Antibody Fv swaps against a putative phage transcription regulator from Vibrio

The target is a putative phage transcription regulator from Vibrio: MNNQISLISDDDIDAAFLDHADKLPEVTKLWPQDAQALFVHMKANFEKDHDEQKATELALRALLEMSEYGGGMQFYLPKKDTLFIALRDIQIWSLFNGRNVRELSKRFGITQARIYFILGEQRKIEHQRNQPRLF

The starting Fv, numbered sequentially along each chain: VH: EVQLQQSGAELVRPGALVKLSCKASGFELEYAVIHWVKQRPEQGLELIGWIAGLDGGTIYDPKFQDKASITADTSSNTAYLQLSSLTSEDTAVYYCARLTPTYTLYWGQGTTLTVSS VL: DIKMTQSPSSMSASLGESVTITCKASRDINGELSWYQQKPWKSPKTLIYYANNLEDGVPSRFSGSGSGQDYSLTISSLESDDTATYYCLQLHEDPGTFGSGTKLELK

In silico complex, binder last:
């Protein structure tokens, strides 16, 4: 057999990554402190729903994807509350059936006025999405 | 340039009924929540209630439940406040106001109502 | 039904002074409070939203603070244009409740 070093394809990286996931915590000690802190934070949160090995795998995969996307560039993540408000509003719209504003108000713990405002904003978004733009 | 243009001053007798209007421009009433607010001479602001243009849903302050009726006509982009069984206690400036994205009120210019025998 | 207790009801202050107006809610309103300025014969206009956010176009000498039940509006370095009545509004529970107002006059 030729003892040549074969090139690893992108598909093969995923397989090799999984085979060595239990060794990866030692390697993360070579990373910048900010990256180590983010890894530890994500792993701890994934451990709420996964075993340690799976949580490690998810945290490392998340870092890999951000590194490939960011490419060393700075980018901004929105605050947690901004994301939750946007998701809440989308969920309110998806649950609205034309007659359940009072139920939605109780379920989400906000006023009926706010529910109606949210529905109005979501309806504008759907109208713009479903019609040709007019000048 | 959101605007709320309210109807002109009214002078009415006790026991009468009046309907005040609030015409919206720069936004569609169908997607909005419009509040009505009372201010008696040299007094504070009292919230009467609001209407949603989406389905005509309303909520009133209990103090105004039997006094006020809030309606909207989305085809004319106009909200209305009807006040019944008028007394001198109803002499006030009445404002309409739009609920904004920052969850505040954006106000019309107000309508003066005088109830006089 | 949330009661808003606003104080003081009136005050006089000199140009350049700093003043503070307070509103206390009868229950936790989670920062869902706004502040309005009303000049004589004019409609109210927004100063502060969500307790501590300055509305666009409002001078930075206005600031809001507070959480839970206790909220304040501070006007630093008073100017003659600040003569007005100030109101808080809670929109945490329908239909909403105004404070009783604070009339500010410059000496």
């Amino acid at each position: 057999m030729n003892n040549q070093i074969s090139l690893i394809s992108d598909d093969d990286i995923d397989a090799a990554f999984l085979d060595h996931a239990d060794k990866l915590p030692e390697v993360t000690k070579l990373w910048p402190q900010d990256a180590q802190a983010l890894f530890v934070h994500m792993k701890a949160n994934f451990e709420k729903d996964h075993d340690e090995q799976k949580a490690t795998e998810l945290a490392l995969r998340a870092l890999l994807e951000m590194s490939e996307y960011g490419g060393g560039m700075q980018f901004y993540l929105p605050k947690k509350d901004t994301l939750f408000i946007a998701l809440r509003d989308i969920q309110i719209w998806s649950l609205f059936n034309g007659r359940n504003v009072r139920e939605l108000s109780k379920r989400f713990g906000i006023t009926q006025a706010r529910i109606y405002f949210i529905l109005g904003e979501q309806r504008k978004i759907e109208h713009q999405r479903n019609q040709p733009r007019l000048f | 340039e959101v605007q709320l243009q309210q109807s002109g001053a009214e002078l009415v007798r006790p026991g009468a009924l009046v309907k005040l209007s609030c015409k919206a421009s720069g936004f569609e009433l169908e997607y909005a929540v419009i509040h009505w607010v009372k201010q008696r001479p040299e007094q504070g602001l009292e919230l009467i209630g609001w209407i949603a243009g989406l389905d005509g849903g309303t909520i009133y302050d209990p103090k105004f439940q039997d006094k006020a009726s809030i309606t909207a006509d989305t085809s004319s982009n106009t909200a209305y406040l009807q006040l019944s069984s008028l007394t001198s206690e109803d002499t006030a400036v009445y404002y309409c106001a739009r609920l904004t994205p920052t969850y505040t009120l954006y106000w019309g210019q107000g309508t003066t109502l005088t109830v006089s025998s | 039904d949330i009661k808003m207790t606003q104080s003081p009801s009136s005050m006089s202050a000199s140009l350049g002074e700093s003043v503070t107006i307070t509103c206390k809610a009868s229950r936790d309103i989670n920062g869902e409070l706004s502040w309005y300025q009303q000049k004589p014969w004019k409609s109210p206009k927004t100063l502060i939203y969500y307790a501590n956010n300055l509305e666009d176009g409002v001078p930075s000498r206005f600031s809001g603070s507070g959480s839970g039940q206790d909220y304040s509006l501070t006007i630093s370095s008073l100017e003659s244009d600040d003569t007005a009545t100030y109101y808080c509004l809670q929109l945490h529970e329908d239909p909403g409740t105004f404070g009783s107002g604070t009339k500010l006059e410059l000496k």

All structures and effects on binding here are computed predictions, not measurements.

1. Given heavy L99->S, the design is expected to fall short of the baseline, here the starting Fv, in binding the target. This CDR-H3 leucine rests against target A113 and F117, whereas the small, polar serine keeps no lasting contact. The backbone of heavy P101 gains a hydrogen bond to target R114, but heavy Y103 loses its bond to target T111, and light E32 its salt bridge to R114. Uncovering a hydrophobic patch is the likely cost, and leucine stays.

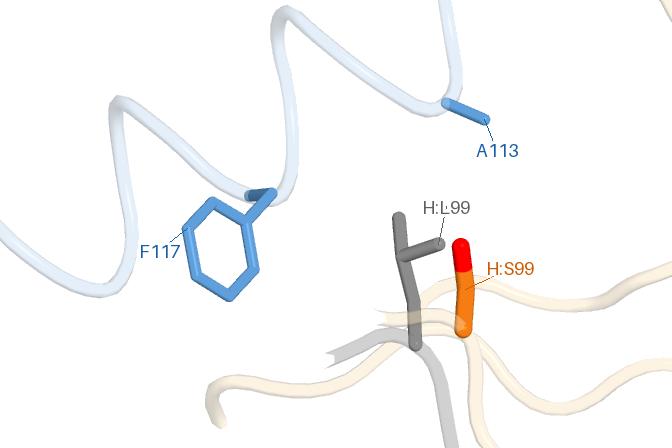
Heavy L99->S beside target A113 and F117, with the old side chain gray, the new one orange and target residues blue. Throughout, dashed lines are the polar contacts of just the one model drawn; a bond that most other predictions lack is treated as absent in the text.

2. With heavy L54->W, the predicted grip on the target loosens sharply. In CDR-H2, leucine nestles among target F96, Y116, L119 and R123. Tryptophan reaches target W93 and G120 as well, but gives up Y116, while heavy I59 comes off target Q112. The large, rigid ring probably disturbs how the loop sits, so touching more residues need not mean a better fit. The swap is dropped.

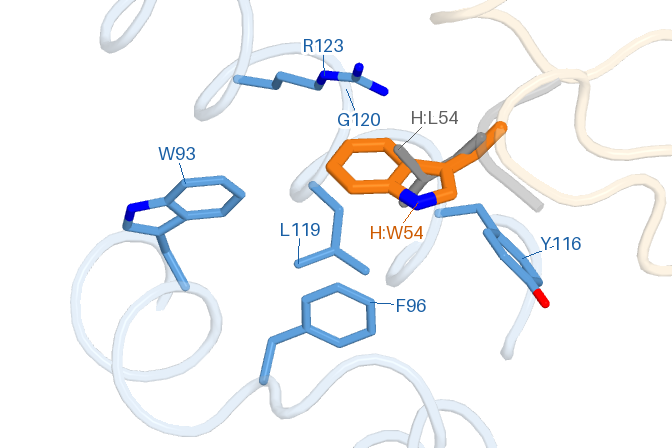
Heavy L54->W among target W93, F96, Y116, L119, G120 and R123.

3. Relative to the baseline, light E55->K is predicted to bind about the same. Neither glutamate nor lysine at this CDR-L2 position engages the target consistently, which probably explains why even a charge reversal goes unnoticed. The baseline keeps glutamate.

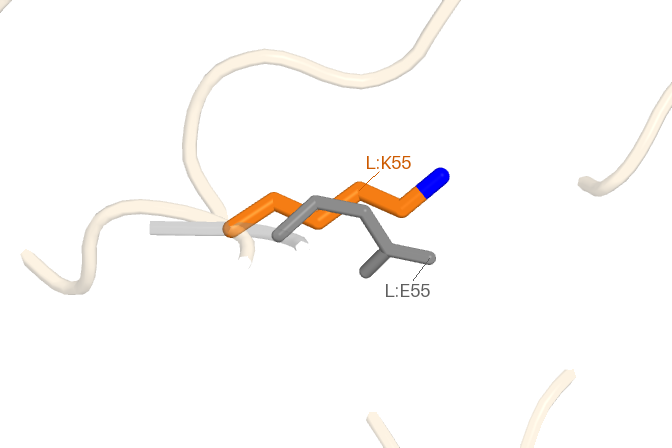
Light E55->K, with no target residue near enough to draw.

4. In the heavy G57->L design, modelled recognition of the target is poorer than in the baseline. The CDR-H2 glycine only grazes target Y116. Leucine leans on that ring, but heavy I59 loses touch with target Q112. A side chain this large may nudge the loop aside to make room for itself, so leucine is not carried forward.

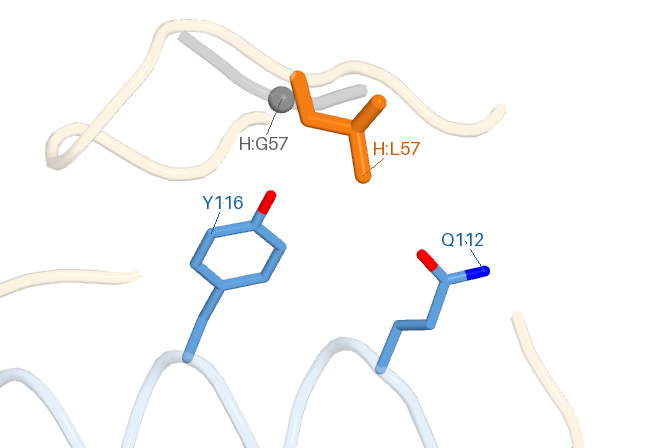
Heavy G57->L with target Q112 and Y116.

5. Given light Y50->F, the design is expected to roughly equal the baseline in binding. Removing the hydroxyl turns this CDR-L2 residue's glancing contact with target R114 into closer packing. Aromatic rings can lie favorably against arginine, but this contact seems to add little. Tyrosine stays.

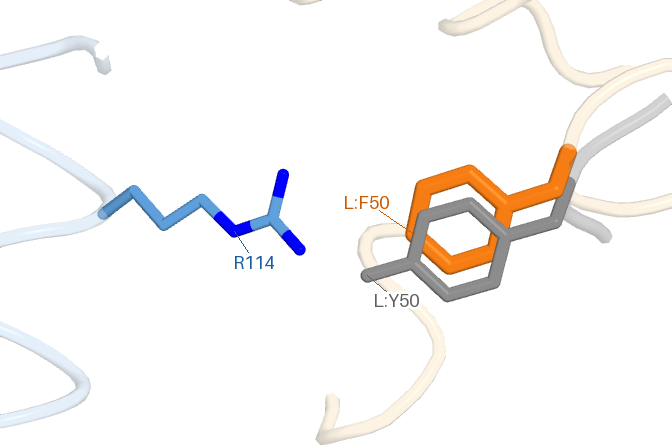
Light Y50->F next to target R114.

6. With light E32->Y, the computed grip loosens. The CDR-L1 glutamate forms a salt bridge with target R114, while the neutral tyrosine simply lies against it. Heavy L99 also loses target F117, and heavy Y103 its hydrogen bond to target T111. The penalty may come from the bulky ring unsettling CDR-H3, so it cannot be pinned on the missing charge alone. The baseline is unchanged.

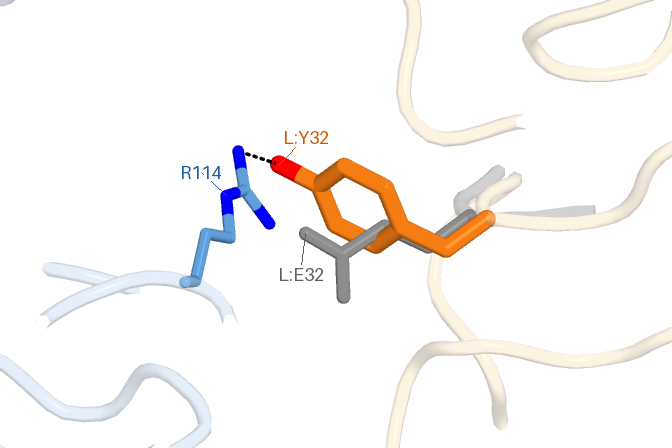
Light E32->Y next to target R114.

7. Relative to the baseline, light D94->S is predicted to bind far worse. This CDR-L3 aspartate sits against target T111 and Q112 and hydrogen-bonds to the Q112 backbone. The serine design cannot be placed reliably on the target, so there are no new contacts to read. Plausibly the carboxylate is an anchor that a shorter, neutral side chain cannot replace. Aspartate is kept.

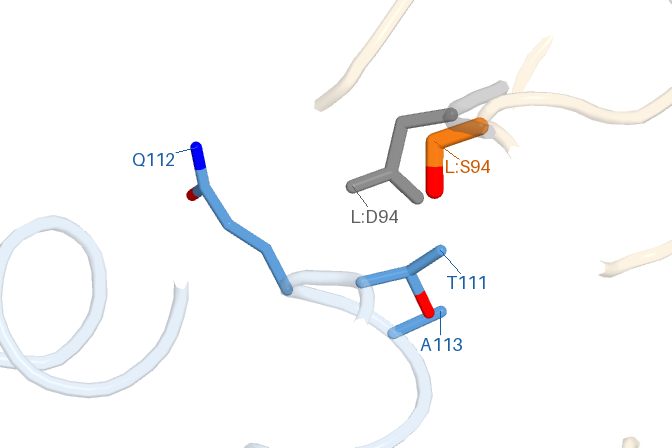
Light D94->S with target T111, Q112 and A113.

8. In the light Y50->V design, predicted recognition is about equal to the baseline's. Valine loses even the faint touch that tyrosine has on target R114. Since phenylalanine makes more contact and valine less, with much the same result, this position appears to contribute little. Tyrosine again stays.

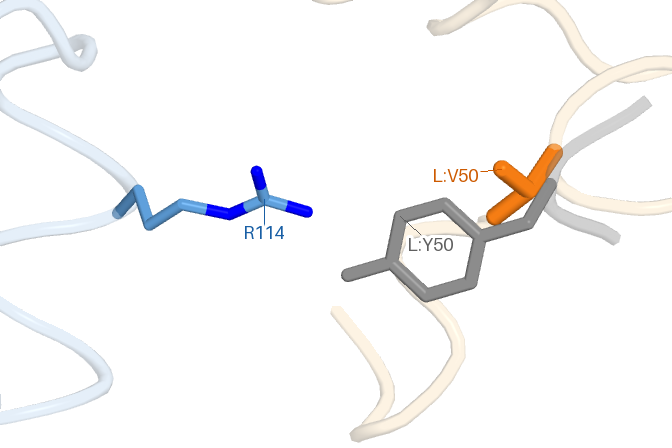
Light Y50->V with target R114.

9. Given heavy L99->Y, the design is expected to surpass the baseline in binding. Leucine covers target A113 and F117, while tyrosine covers R114 and F117. Target R114 also gains hydrogen bonds with heavy Y103 and the heavy P101 backbone. Meanwhile, heavy Y103 releases target T111, and the light E32 salt bridge to R114 breaks. Serine at heavy 99 loses those same interactions, which suggests they are dispensable when a large side chain covers this patch and CDR-H3 holds R114. This design becomes the baseline.

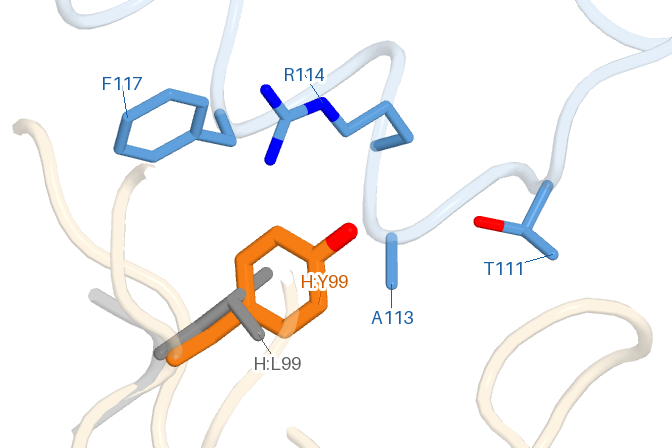
Heavy L99->Y with target T111, A113, R114 and F117.

10. With heavy Y31->N, the predicted grip tightens. The CDR-H1 tyrosine lies along target G120, R123 and K124. Asparagine stays against G120 and K124 and hydrogen-bonds to R123, which heavy E30 now presses against too. A compact amide seems to suit this polar, basic stretch of helix better than a bulky ring. The swap joins the baseline.

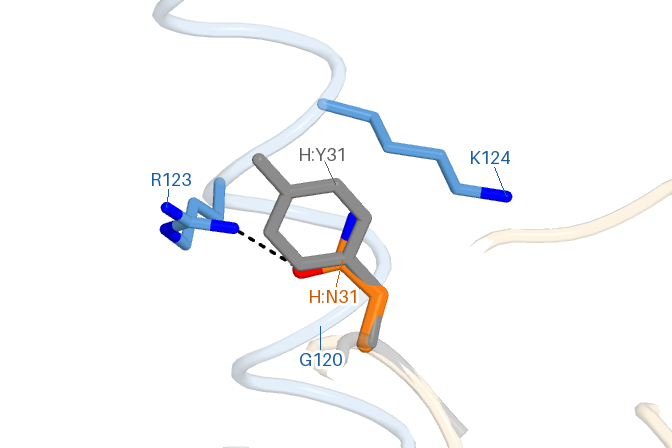
Heavy Y31->N with target G120, R123 and K124.

11. Relative to the baseline, a design combining heavy G57->A, P101->E and Y103->D is predicted to bind better. Heavy A57 meets target Y116 without dislodging heavy I59 as leucine does. Heavy E101 preserves proline's backbone hydrogen bond to target R114 and its contact with F117. Heavy D103 only brushes R114, giving up tyrosine's packing and hydrogen bond. The snug methyl group may help, as may extra negative charge near an arginine, although no new salt bridge appears. No swap can be credited alone, and all three carry forward.

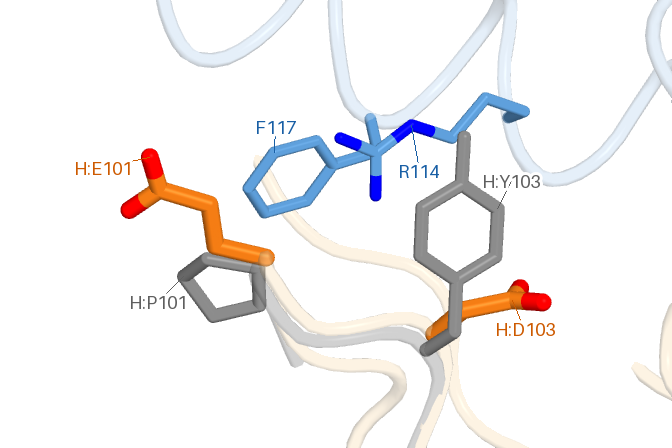
Heavy P101->E and Y103->D with target R114 and F117.

12. In the design with heavy W50->N, heavy I59->V and light L91->Y, modelled recognition is far poorer than in the baseline. Heavy W50 spans target Q112, A113 and Y116, and heavy I59 touches Q112; neither smaller replacement holds a contact. Light 91, in CDR-L3, skims target T111 either way. Light D94 stops packing against Q112, and the heavy T100 backbone loses its hydrogen bond to target R114. Heavy Y99 gains A113 and heavy D103 a salt bridge to R114, but these do not compensate. Lost CDR-H2 packing is the likeliest cause, though the swaps are not tested separately. None is kept.

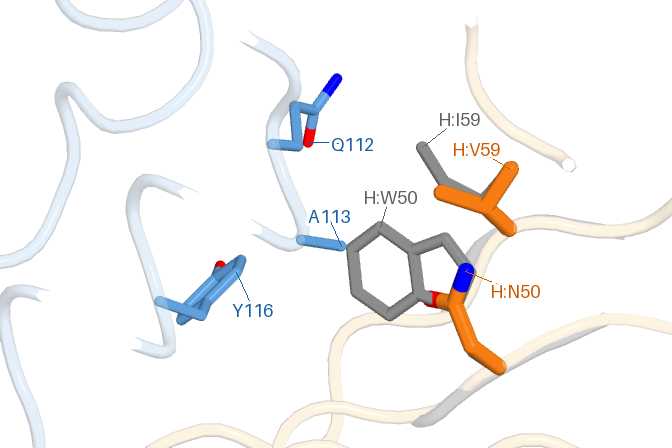
Heavy W50->N and I59->V with target Q112, A113 and Y116.

13. Given heavy N31->D, V33->L and D55->F, the design is expected to fall far short of the baseline in binding. Heavy D31 turns the hydrogen bond with target R123 into a salt bridge, and heavy L33 extends valine's contact with target Y116 to A113 and F117. Heavy F55, however, abandons aspartate's hydrogen bond and packing with Y116 and settles on target F96, which heavy L54 loses. Losing that hold on Y116, or crowding around heavy 33, could outweigh the gains, but the blame cannot be divided. All three are dropped.

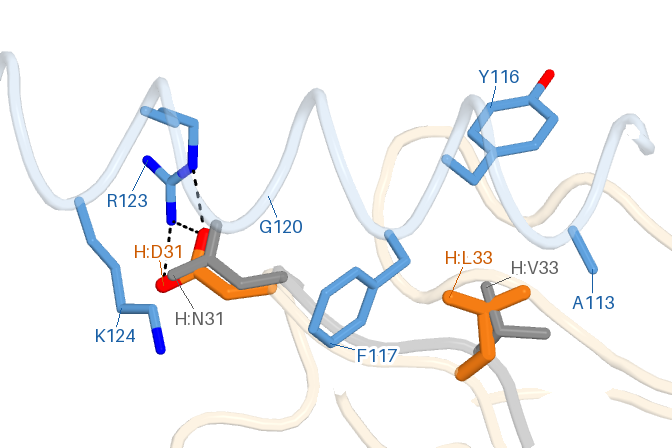
Heavy N31->D and V33->L with target A113, Y116, F117, G120, R123 and K124.

14. With heavy A52->L, the predicted grip loosens greatly. This CDR-H2 alanine sits directly against target Y116. The leucine design yields no dependable bound structure, so its contacts cannot explain the result. A reasonable inference is that the space fits a methyl group and little more. Alanine stays.

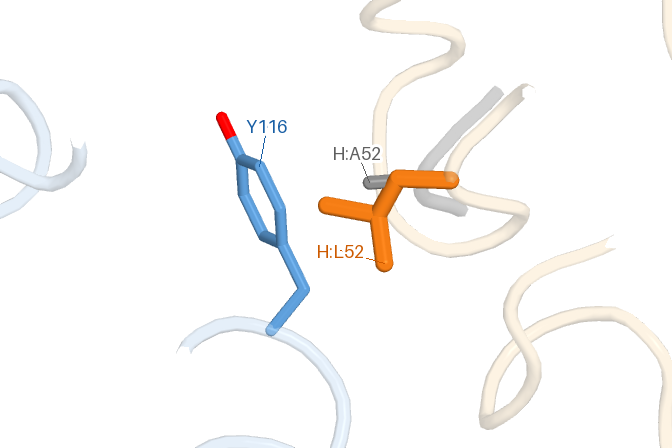
Heavy A52->L with target Y116.

The best overall is design 11, carrying heavy Y31->N, G57->A, L99->Y, P101->E and Y103->D with an unchanged light chain. Its interface is modelled with confidence, and it is predicted to bind far better than the starting Fv.

Its sequence: VH: EVQLQQSGAELVRPGALVKLSCKASGFELENAVIHWVKQRPEQGLELIGWIAGLDGATIYDPKFQDKASITADTSSNTAYLQLSSLTSEDTAVYYCARYTETDTLYWGQGTTLTVSS VL: DIKMTQSPSSMSASLGESVTITCKASRDINGELSWYQQKPWKSPKTLIYYANNLEDGVPSRFSGSGSGQDYSLTISSLESDDTATYYCLQLHEDPGTFGSGTKLELK

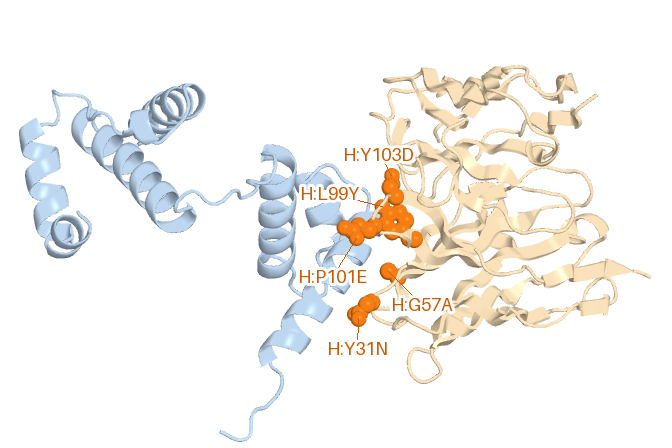
The final complex, with the target pale blue, the Fv pale orange and side chains that differ from the start as orange spheres.

Against this target, the predictions favor a close fit along the helix from Q112 to K124. Target Y116 is the hub, surrounded by aromatic heavy W50, aliphatic heavy V33 and L54, small heavy A52 and A57, and hydrogen-bonding heavy D55. At one end, they favor keeping light D94 on the target backbone at Q112 and A113, with heavy I59 against Q112. At the other, they favor acidic heavy E30 and compact, polar heavy N31 facing target R123. Target R114 and F117 are best served by tyrosine at heavy 99, with CDR-H3 backbone hydrogen bonds to R114. Alanine at heavy 57 and acids at heavy 101 and 103 are supported only as a set.

The predictions argue against extra bulk at heavy 52 and 54, leucine at heavy 57, serine at heavy 99 or light 94, and tyrosine at light 32. Replacing heavy W50 or D55 also looks risky, on the evidence of combined swaps. Light 50 and 55 tolerate the changes tried but offer no predicted gain.